# Substitutions in a minibinder against a TMEM205-like domain-containing protein

The target was a TMEM205-like domain-containing protein from leotiomyceta, possibly a single domain of it.

Target sequence: MPFLTTLTTPAPYHLLSYGTLLGTTFFQSFIGGTTAFRVLPRHAFSTLQSNIFPIYFGMQTVLPVAMALTYPDAAGRGIAGLFEADTRWSALVPTLTMLVTGAANWVVVGPATTGVMKERKHQETRDGKKSYDPGPHSPEMQKLNKKFMRLHGVSSLLNLSGLLAMIWYGIALSERLRI

Starting binder sequence: PSRWLRIAAEAVRFFLARGSRKAAKQFLDVFGEDAYYYYDGGGDDSSSTSDGREYRRLKKLAEEIDDDDDDNAVVDFFLILFFLFKIAIAFVRE

Predicted structure:
């Protein structure tokens, strides 16, 4: 297939959107976050992650939209092919899972986490004690810390579910390769 | 110890019993980041409880494991995901 005529079709843009989504998700989940945690003092790690996550979750939302809009239907149905019964489990369900998990993190769980972080900083001032200092914390700080941990659990479940959907879709895409 | 710490210790024992030192190290690296959300999020790692001891033991082990041993990369990747799901569920249940 001539290279220049391929650029007029949706397929290269779909593949690059997917590759960016998968690569970004894998990197942040297993490399970026863990390396930052290992090499940074806790306050610098917290600052870095609180600035990366809104961008990261935004990418996890926008890229599935870009994938849907560039869906390269094998039967030539365009975007409508995404919604057909023969592509339901190979394309629609994974794409919706990626979108829903990313969007939930971006617009609900992320902002809720940021709100709890701000409340914890105010509580640290009232208690005269950092959230990570040893020893017993006030009942108010204990409640905030538990809420923060629950939000992290929800965010992690969403991220890992999205990653599984990305892996599933990658396998489905591989069946369309001419090899 | 807390459920998420028990799951983390179970995962490490499982990978070491399989001879998958690289997977054990990889899991412990991700575990260290997850523990941030527990202990920097207000957990008490100075406790004299089994939780405080177990957390410090796993943290030290993450620094000491030699990860150049053999592994079964594909199976171990999905097993790491399995344990991470269990830990995330434990965080939600707390």
């Amino acid at each position: 297939m001539p290279f220049l005529t391929t650029l007029t079709t949706p397929a290269p843009y779909h593949l690059l959107s997917y590759g960016t989504l998968l690569g970004t998700t894998f990197f942040q989940s297993f490399i970026g976050g863990t390396t930052a945690f290992r090499v940074l003092p806790r306050h610098a790690f917290s600052t870095l992650q609180s600035n990366i996550f809104p961008i990261y979750f935004g990418m996890q939302t926008v890229l599935p939209v870009a994938m849907a809009l560039t869906y390269p239907d094998a039967a030539g149905r365009g975007i409508a092919g995404l919604f057909e019964a023969d592509t339901r489990w190979s394309a629609l369900v994974p794409t919706l899972t990626m979108l829903v998990t990313g969007a939930a993190n971006w617009v609900v769980v992320g902002p809720a986490t940021t709100g709890v972080m701000k409340e914890r900083k105010h509580q640290e001032t009232r208690d005269g004690k950092k959230s990570y200092d040893p020893g017993p914390h006030s009942p108010e700080m204990q409640k905030l810390n538990k809420k923060f941990m629950r939000l992290h659990g929800v965010s992690s479940l969403l991220n890992l579910s999205g990653l599984l959907a990305m892996i599933w879709y990658g396998i489905a895409l591989s069946e369309r390769l001419r090899i | 110890p807390s459920r998420w710490l028990r799951i983390a210790a179970e995962a490490v024992r499982f990978f070491l019993a399989r001879g998958s030192r690289k997977a054990a190290k990889q899991f412990l690296d991700v575990f260290g980041e997850d523990a941030y959300y527990y202990y920097d999020g207000g957990g008490d790692d100075s406790s004299s409880t089994s939780d405080g001891r177990e957390y410090r033991r796993l943290k030290k082990l993450a620094e000491e494991i030699d990860d150049d041993d053999d592994d079964n990369a594909v199976v171990d990747f999905f097993l790491i995901l399995f344990f991470l799901f269990k830990i995330a569920i434990a965080f939600v249940r707390e």

All structures and outcomes described here were computed, and none was tested experimentally.

## Trial 1: Gly32 to Leu

Changing binder Gly32 to Leu, in helix 2, was predicted to strengthen binding greatly. Leucine, like glycine, only grazed target Phe37, but binder Asp29, Val30 and Glu33 gained packing against target Thr34, Phe30 and Phe37, respectively. Leucine favors helices far more than glycine does and may have steadied this segment. The variant became the running best.

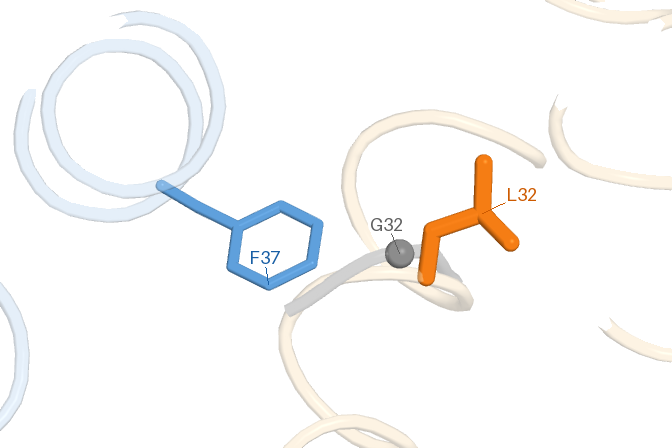
Binder Gly32 to Leu beside target Phe37, with the old residue gray, the new one orange and the target blue. Only one of the repeated predictions is pictured each time, with dashes for its possible hydrogen bonds; the description keeps to bonds found in a majority of the models.

## Trial 2: Glu94 to Asp

Replacing the binder's terminal Glu94 with Asp left predicted binding about the same. Both residues made a backbone hydrogen bond to target Arg150, an interaction that need not depend on side-chain length. The substitution was not kept.

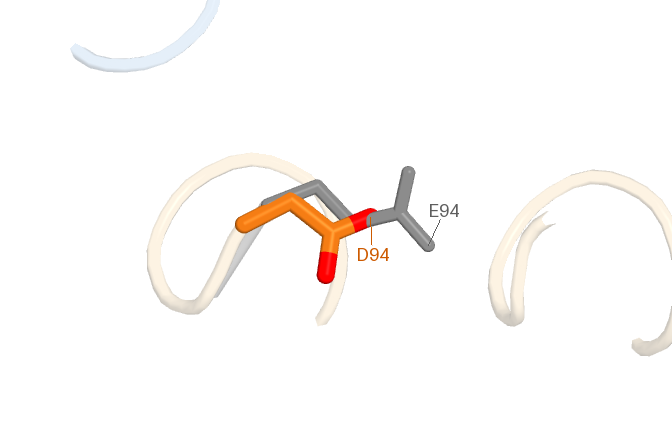
Binder Glu94 to Asp, with no target residue near enough to draw.

## Trial 3: Tyr39 to Met

Substituting Met for Tyr39 in binder helix 2 was expected to have little effect on affinity. Tyrosine had only brushed target Ser131 and Tyr132, and methionine found no stable contact, so little was apparently lost. The running best stood.

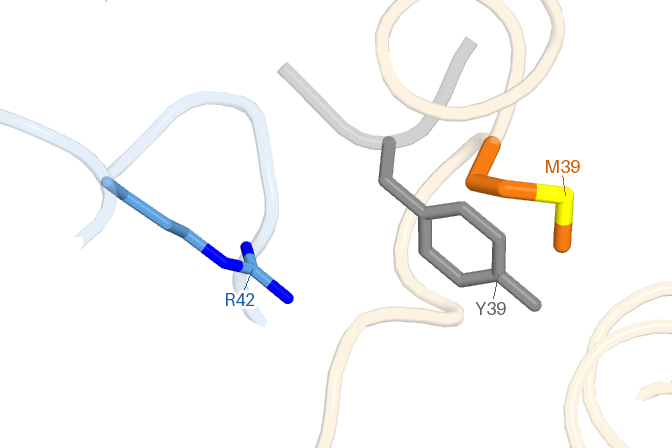
Binder Tyr39 to Met, shown with target Arg42.

## Trial 4: Ala88 to Val and Glu94 to Asp

A binder combining Ala88 to Val, in helix 4, with Glu94 to Asp was predicted to bind much more weakly and was dropped. Alanine had rested on target Leu157. Valine also reached target Gly153 and Ser156, but binder Ile89 and Val92 lost their packing on target Leu157 and Val154, respectively. Binder Asp94 only skimmed target Arg150. Since Asp94 alone had been neutral, crowding by valine was the likelier cause.

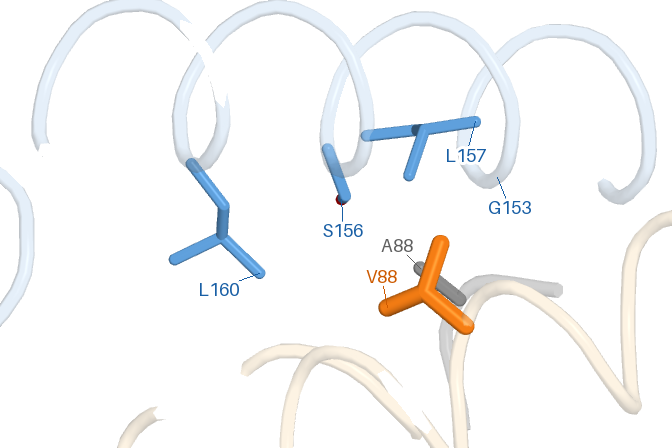
Binder Ala88 to Val among target Gly153, Ser156, Leu157 and Leu160.

## Trial 5: Gly42 to Met and Asp45 to Lys

The binder loop substitutions Gly42 to Met and Asp45 to Lys made no clear difference to predicted affinity. Position 42 traded a backbone hydrogen bond with target Ser131 for glancing contact with Ser131 and Asn145, while position 45 lost a faint contact with target Gly135. Neither substitution was retained.

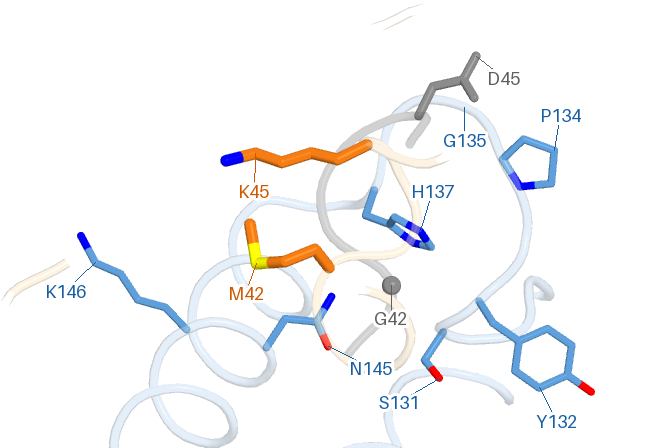
Binder Gly42 to Met and Asp45 to Lys, with target residues including Ser131, Gly135 and Asn145.

## Trial 6: Trp4 to Asn and Asp40 to Thr

With Trp4 to Asn in helix 1 and Asp40 to Thr in helix 2, the binder was predicted to bind about as tightly as before. Position 4 lost a marginal contact with target Met149. Position 40 lost its salt bridge to target Arg120 and backbone hydrogen bonds to Arg120 and Ser131. New hydrogen bonds from binder Tyr36 and Tyr37 to target Arg42 and Ser46 may have compensated. The running best was unchanged.

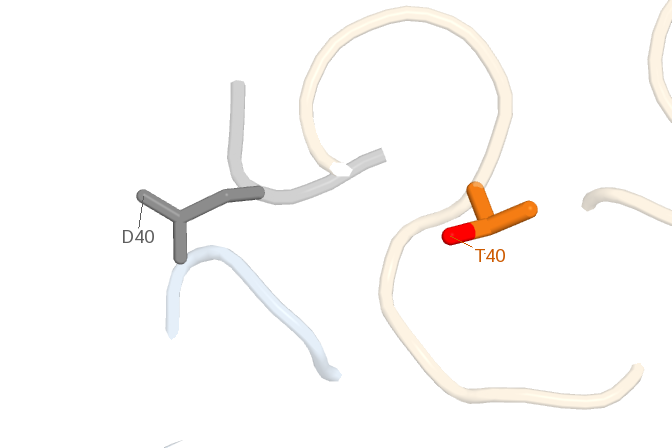
Binder Asp40 to Thr, with the old binder overlaid on the new pose and no target residue near enough to draw.

## Trial 7: Val92 to Phe

Changing Val92 to Phe in binder helix 4 was expected to reduce affinity sharply, so valine stayed. Valine had sat against target Gly153 and Val154. Phenylalanine kept only Val154, and binder Ile89 lost its packing on target Leu157. The ring was probably too bulky for such closely apposed helices.

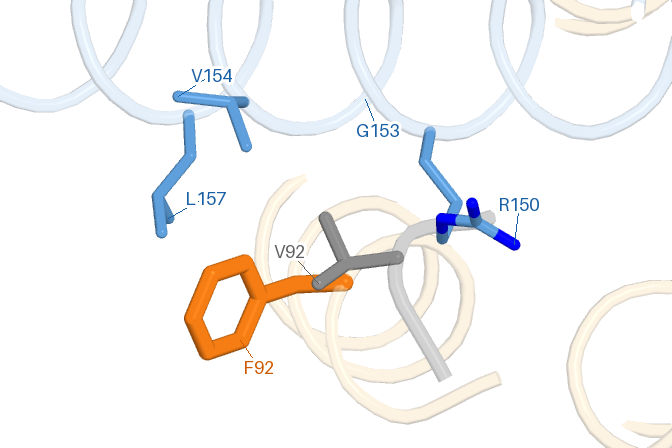
Binder Val92 to Phe near target Arg150, Gly153, Val154 and Leu157.

## Trial 8: Tyr39 to Phe and Leu81 to Glu

Together, binder Tyr39 to Phe and Leu81 to Glu were predicted to weaken binding greatly and were discarded. Position 39 lost its light contacts with target Ser131 and Tyr132. In helix 4, Leu81 had packed against target Phe30, whereas glutamate lay among target Leu160, Leu163 and Leu164. Placing a charge among leucines was the probable cost, although neither substitution was tested alone.

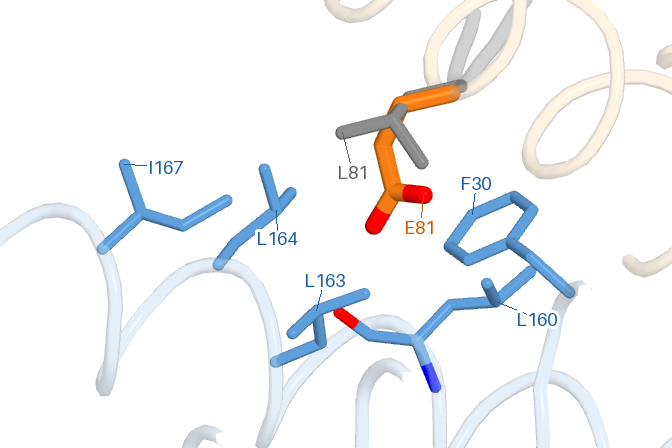
Binder Leu81 to Glu with target Phe30, Leu160, Leu163, Leu164 and Ile167.

## Trial 9: Glu33 to Leu

The binder with Glu33 to Leu, in helix 2, was predicted to bind more weakly and was set aside. Leucine kept glutamate's contacts with target Gly33, Phe37 and Phe45 and added Thr34, while binder Val30 lost its packing on that threonine. This exchange did not clearly explain the result.

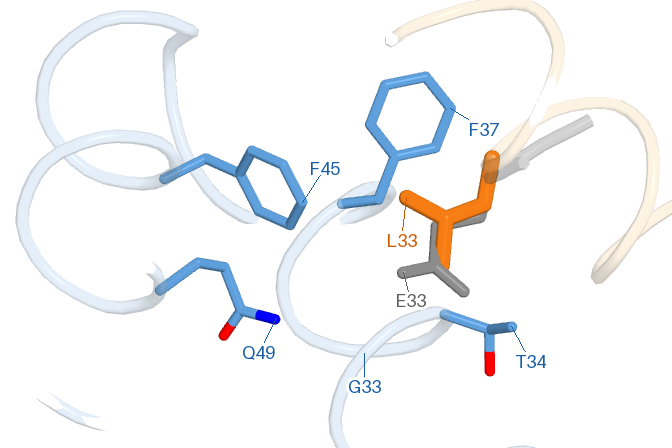
Binder Glu33 to Leu with target Gly33, Thr34, Phe37, Phe45 and Gln49.

## Trial 10: Asp40 to Trp

Changing binder Asp40 to Trp left expected affinity essentially unchanged. The salt bridge to target Arg120 and both backbone hydrogen bonds gave way to a light touch on target Ser131, while binder Tyr36 gained a hydrogen bond to target Arg42. As in trial 6, the salt bridge appeared dispensable. The running best kept aspartate.

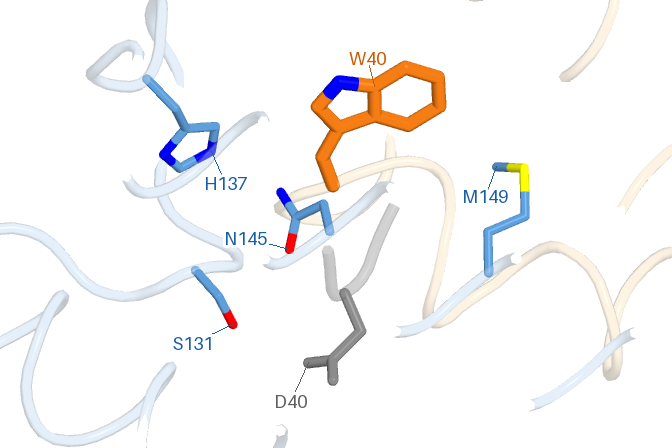
Binder Asp40 to Trp near target Ser131, His137, Asn145 and Met149, with the old binder overlaid on the new pose.

## Trial 11: Leu32 to Arg and Leu84 to Met

Pairing binder Leu32 to Arg with Leu84 to Met was predicted to weaken binding substantially, and neither was kept. Arginine still grazed target Phe37 but also approached the like-charged target Arg38. Methionine, in helix 4, packed against target Phe30 and Leu160, which leucine had scarcely reached. Binder Gln26 lost its hydrogen bond to the backbone of target Phe30, and binder Val30 its packing on that residue. Charge repulsion may have contributed, but the substitutions' effects could not be separated.

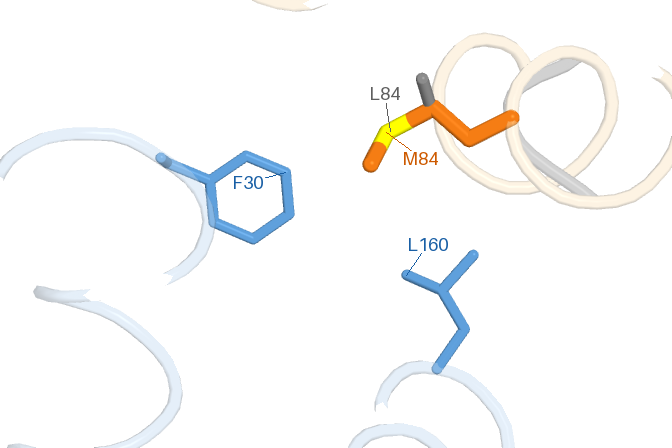
Binder Leu84 to Met beside target Phe30 and Leu160.

## Trial 12: Leu32 to Lys and Asp45 to Leu

Binder Leu32 to Lys with Asp45 to Leu was expected to reduce affinity greatly, leaving the running best in place. Lysine, like leucine, brushed target Phe37, and position 45 lost its slight contact with target Gly135. Binder Tyr39 gained contacts with target Arg42 and Tyr132, but binder Gln26 and Val30 again released target Phe30, and binder Asp29 stopped packing on target Thr34. The resemblance to trial 11 suggested that positive charge at position 32 unsettled helix 2.

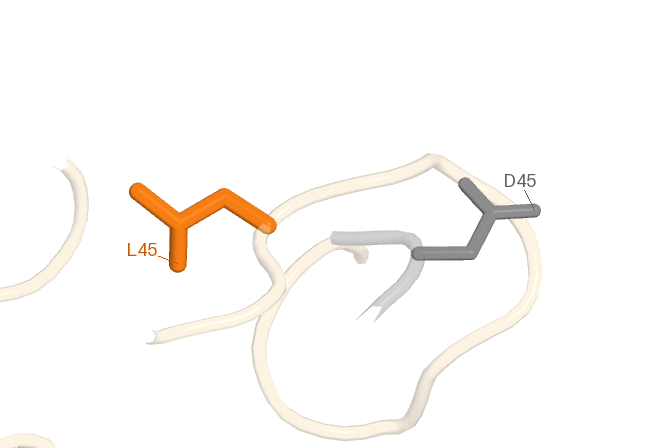
Binder Asp45 to Leu, with the old binder overlaid on the new pose and no target residue within drawing range.

## Trial 13: Glu33 to Gly and Tyr36 to Phe

A binder carrying Glu33 to Gly and Tyr36 to Phe in helix 2 was predicted to bind more weakly and was not retained. Packing by position 33 on target Phe37 and Phe45 became marginal, and its contact with target Gly33 vanished. Position 36 kept its packing but, lacking a hydroxyl, lost the hydrogen bond to the backbone of target Arg42. Either loss could have mattered.

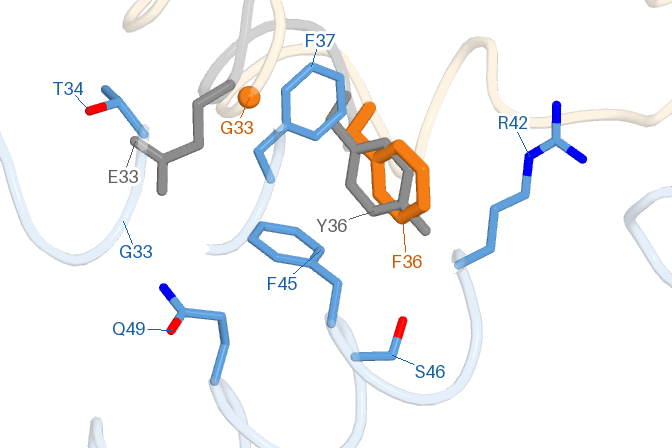
Binder Glu33 to Gly and Tyr36 to Phe, with target residues including Phe37, Arg42 and Phe45.

## Trial 14: Asp29 to Tyr and Leu32 to Trp

Introducing Asp29 to Tyr and Leu32 to Trp into binder helix 2 was predicted to weaken binding severely. Tyrosine preserved the contact with target Thr34 but replaced a salt bridge to target Arg38 with packing. Tryptophan engaged target Phe37 more fully than leucine had. The lost charge pair or the added bulk may have been responsible, and both substitutions were dropped.

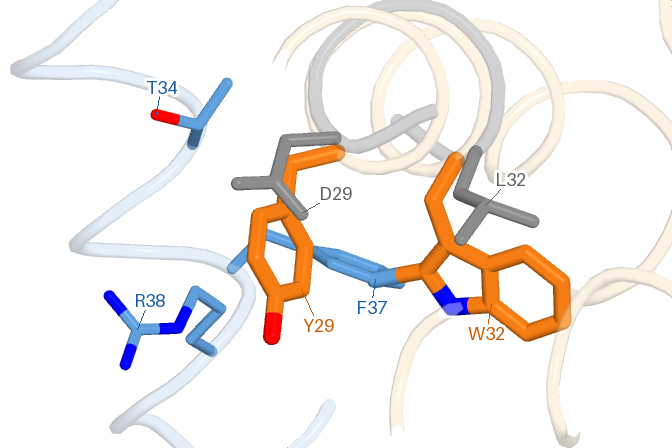
Binder Asp29 to Tyr and Leu32 to Trp beside target Thr34, Phe37 and Arg38.

## Trial 15: Leu32 to Lys and Glu33 to Asp

Combining binder Leu32 to Lys and Glu33 to Asp was expected to reduce affinity steeply, and the running best stood. Both original residues had lain by target Phe37, but the variant could not be placed reliably on the target, so contacts offered no explanation.

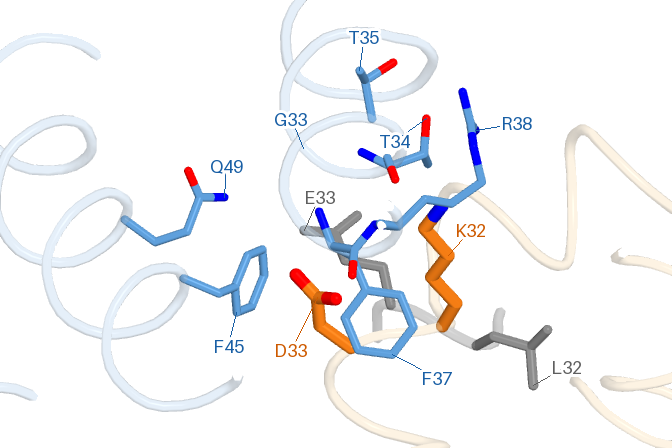
Binder Leu32 to Lys and Glu33 to Asp overlaid on the earlier design's pose, with target residues including Phe37, Arg38 and Phe45.

## Trial 16: Val92 to Glu

With Val92 changed to Glu, the binder was predicted to bind far more weakly. Glutamate formed a salt bridge with target Arg150 but gave up valine's packing on target Gly153 and Val154. Binder Val30, Leu81 and Ile89 also lost packing. The charge pair apparently could not replace a snug nonpolar fit, and valine remained.

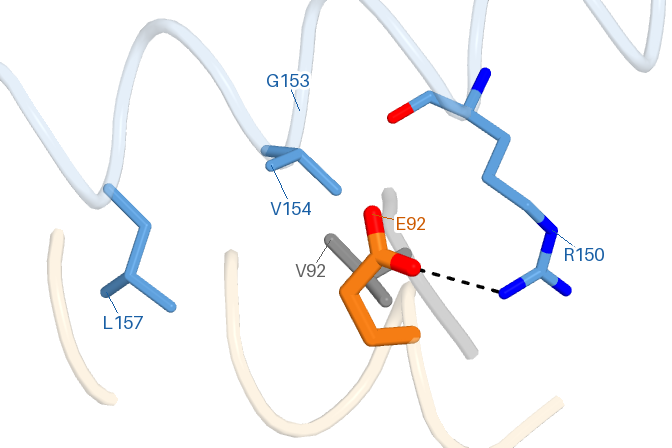
Binder Val92 to Glu near target Arg150, Gly153, Val154 and Leu157.

## Trial 17: Ala88 to Leu

Changing binder Ala88 to Leu was predicted to weaken binding greatly, so alanine stayed. Leucine extended the contact with target Leu157 to Ser156 and Leu160, but binder Ile89 and Val92 came away from target Leu157 and Gly153, respectively. Like valine in trial 4, the larger side chain seemed to wedge the helices apart.

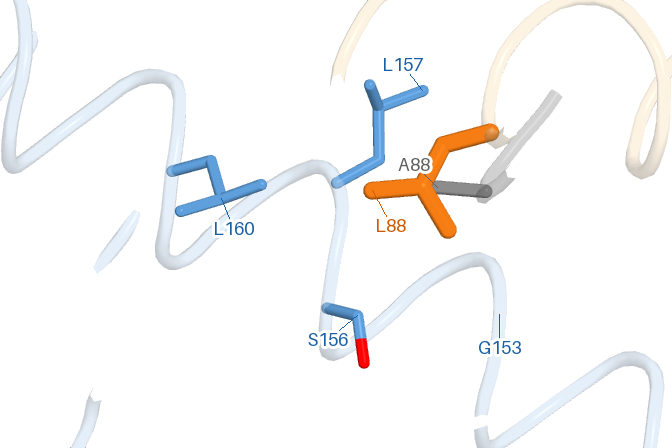
Binder Ala88 to Leu among target Gly153, Ser156, Leu157 and Leu160.

## Trial 18: Glu33 to Met and Tyr37 to Trp

Glu33 to Met and Tyr37 to Trp, both in binder helix 2, were together expected to enhance affinity and were carried forward. Methionine retained target Phe37 and Phe45 and exchanged target Gly33 for Thr34. Tryptophan retained target Phe148 and His152 and added Met149, which binder Tyr38 released. Binder Leu32 and Tyr39 also gained packing on target Phe37. A flexible nonpolar chain and a broader ring plausibly suited this aromatic surface, but neither could be credited alone.

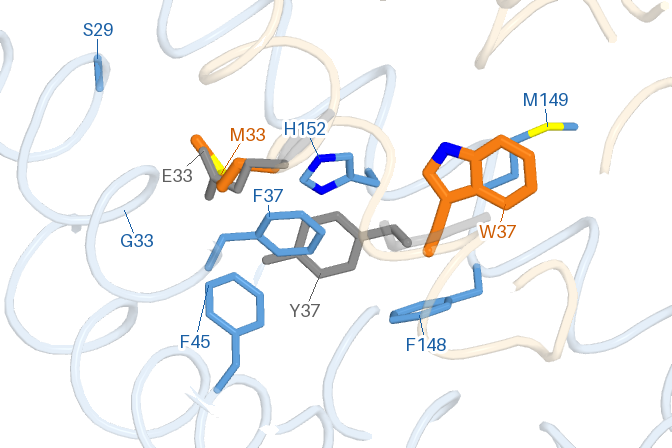
Binder Glu33 to Met and Tyr37 to Trp, with target residues including Phe37, Phe45, Phe148, Met149 and His152.

## The design with Gly32 to Leu, Glu33 to Met and Tyr37 to Trp

The best design overall carried these three substitutions and was predicted to bind much more tightly than the starting binder, with a confidently modelled interface.

Final binder sequence: PSRWLRIAAEAVRFFLARGSRKAAKQFLDVFLMDAYWYYDGGGDDSSSTSDGREYRRLKKLAEEIDDDDDDNAVVDFFLILFFLFKIAIAFVRE

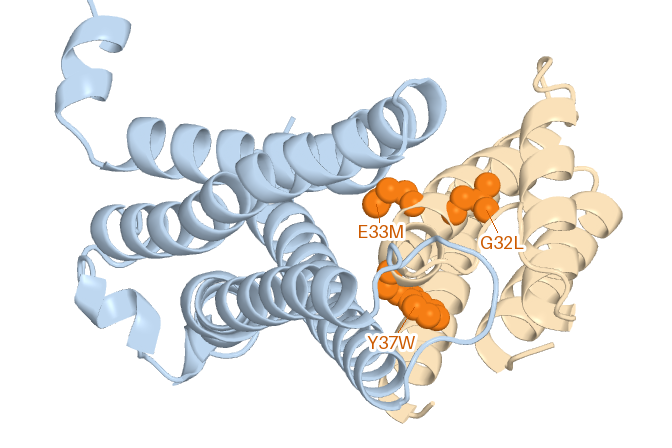
The final complex, with the target pale blue, the binder pale orange and the side chains that differ from the start as orange spheres.

Two binder helices carried most of the interface. On helix 2, the predictions favored leucine at position 32 beside target Phe37, and Met33 with Trp37 against target Phe37, Phe45, Phe148 and His152. Binder Asp29 paired with target Arg38, and binder Tyr36 supplied both a ring and a hydrogen bond, though neither was varied alone. On helix 4, binder Phe77, Leu81, Phe85, Ile89 and Phe91 covered a largely hydrophobic surface, and the predictions favored small nonpolar residues, Ala88 and Val92, opposite target Gly153, Val154 and Leu157.

The predictions disfavored extra bulk at binder positions 88 and 92, glutamate at 92, glycine at 32 and leucine at 33. Paired substitutions also argued, less directly, against glutamate at 81 and positive charge at 32. The substitutions tried at binder positions 4, 39, 40, 42, 45 and 94 offered no predicted gain. Overall, the predictions favored side chains that fitted without costing their neighbors contact over those that merely touched more of the target.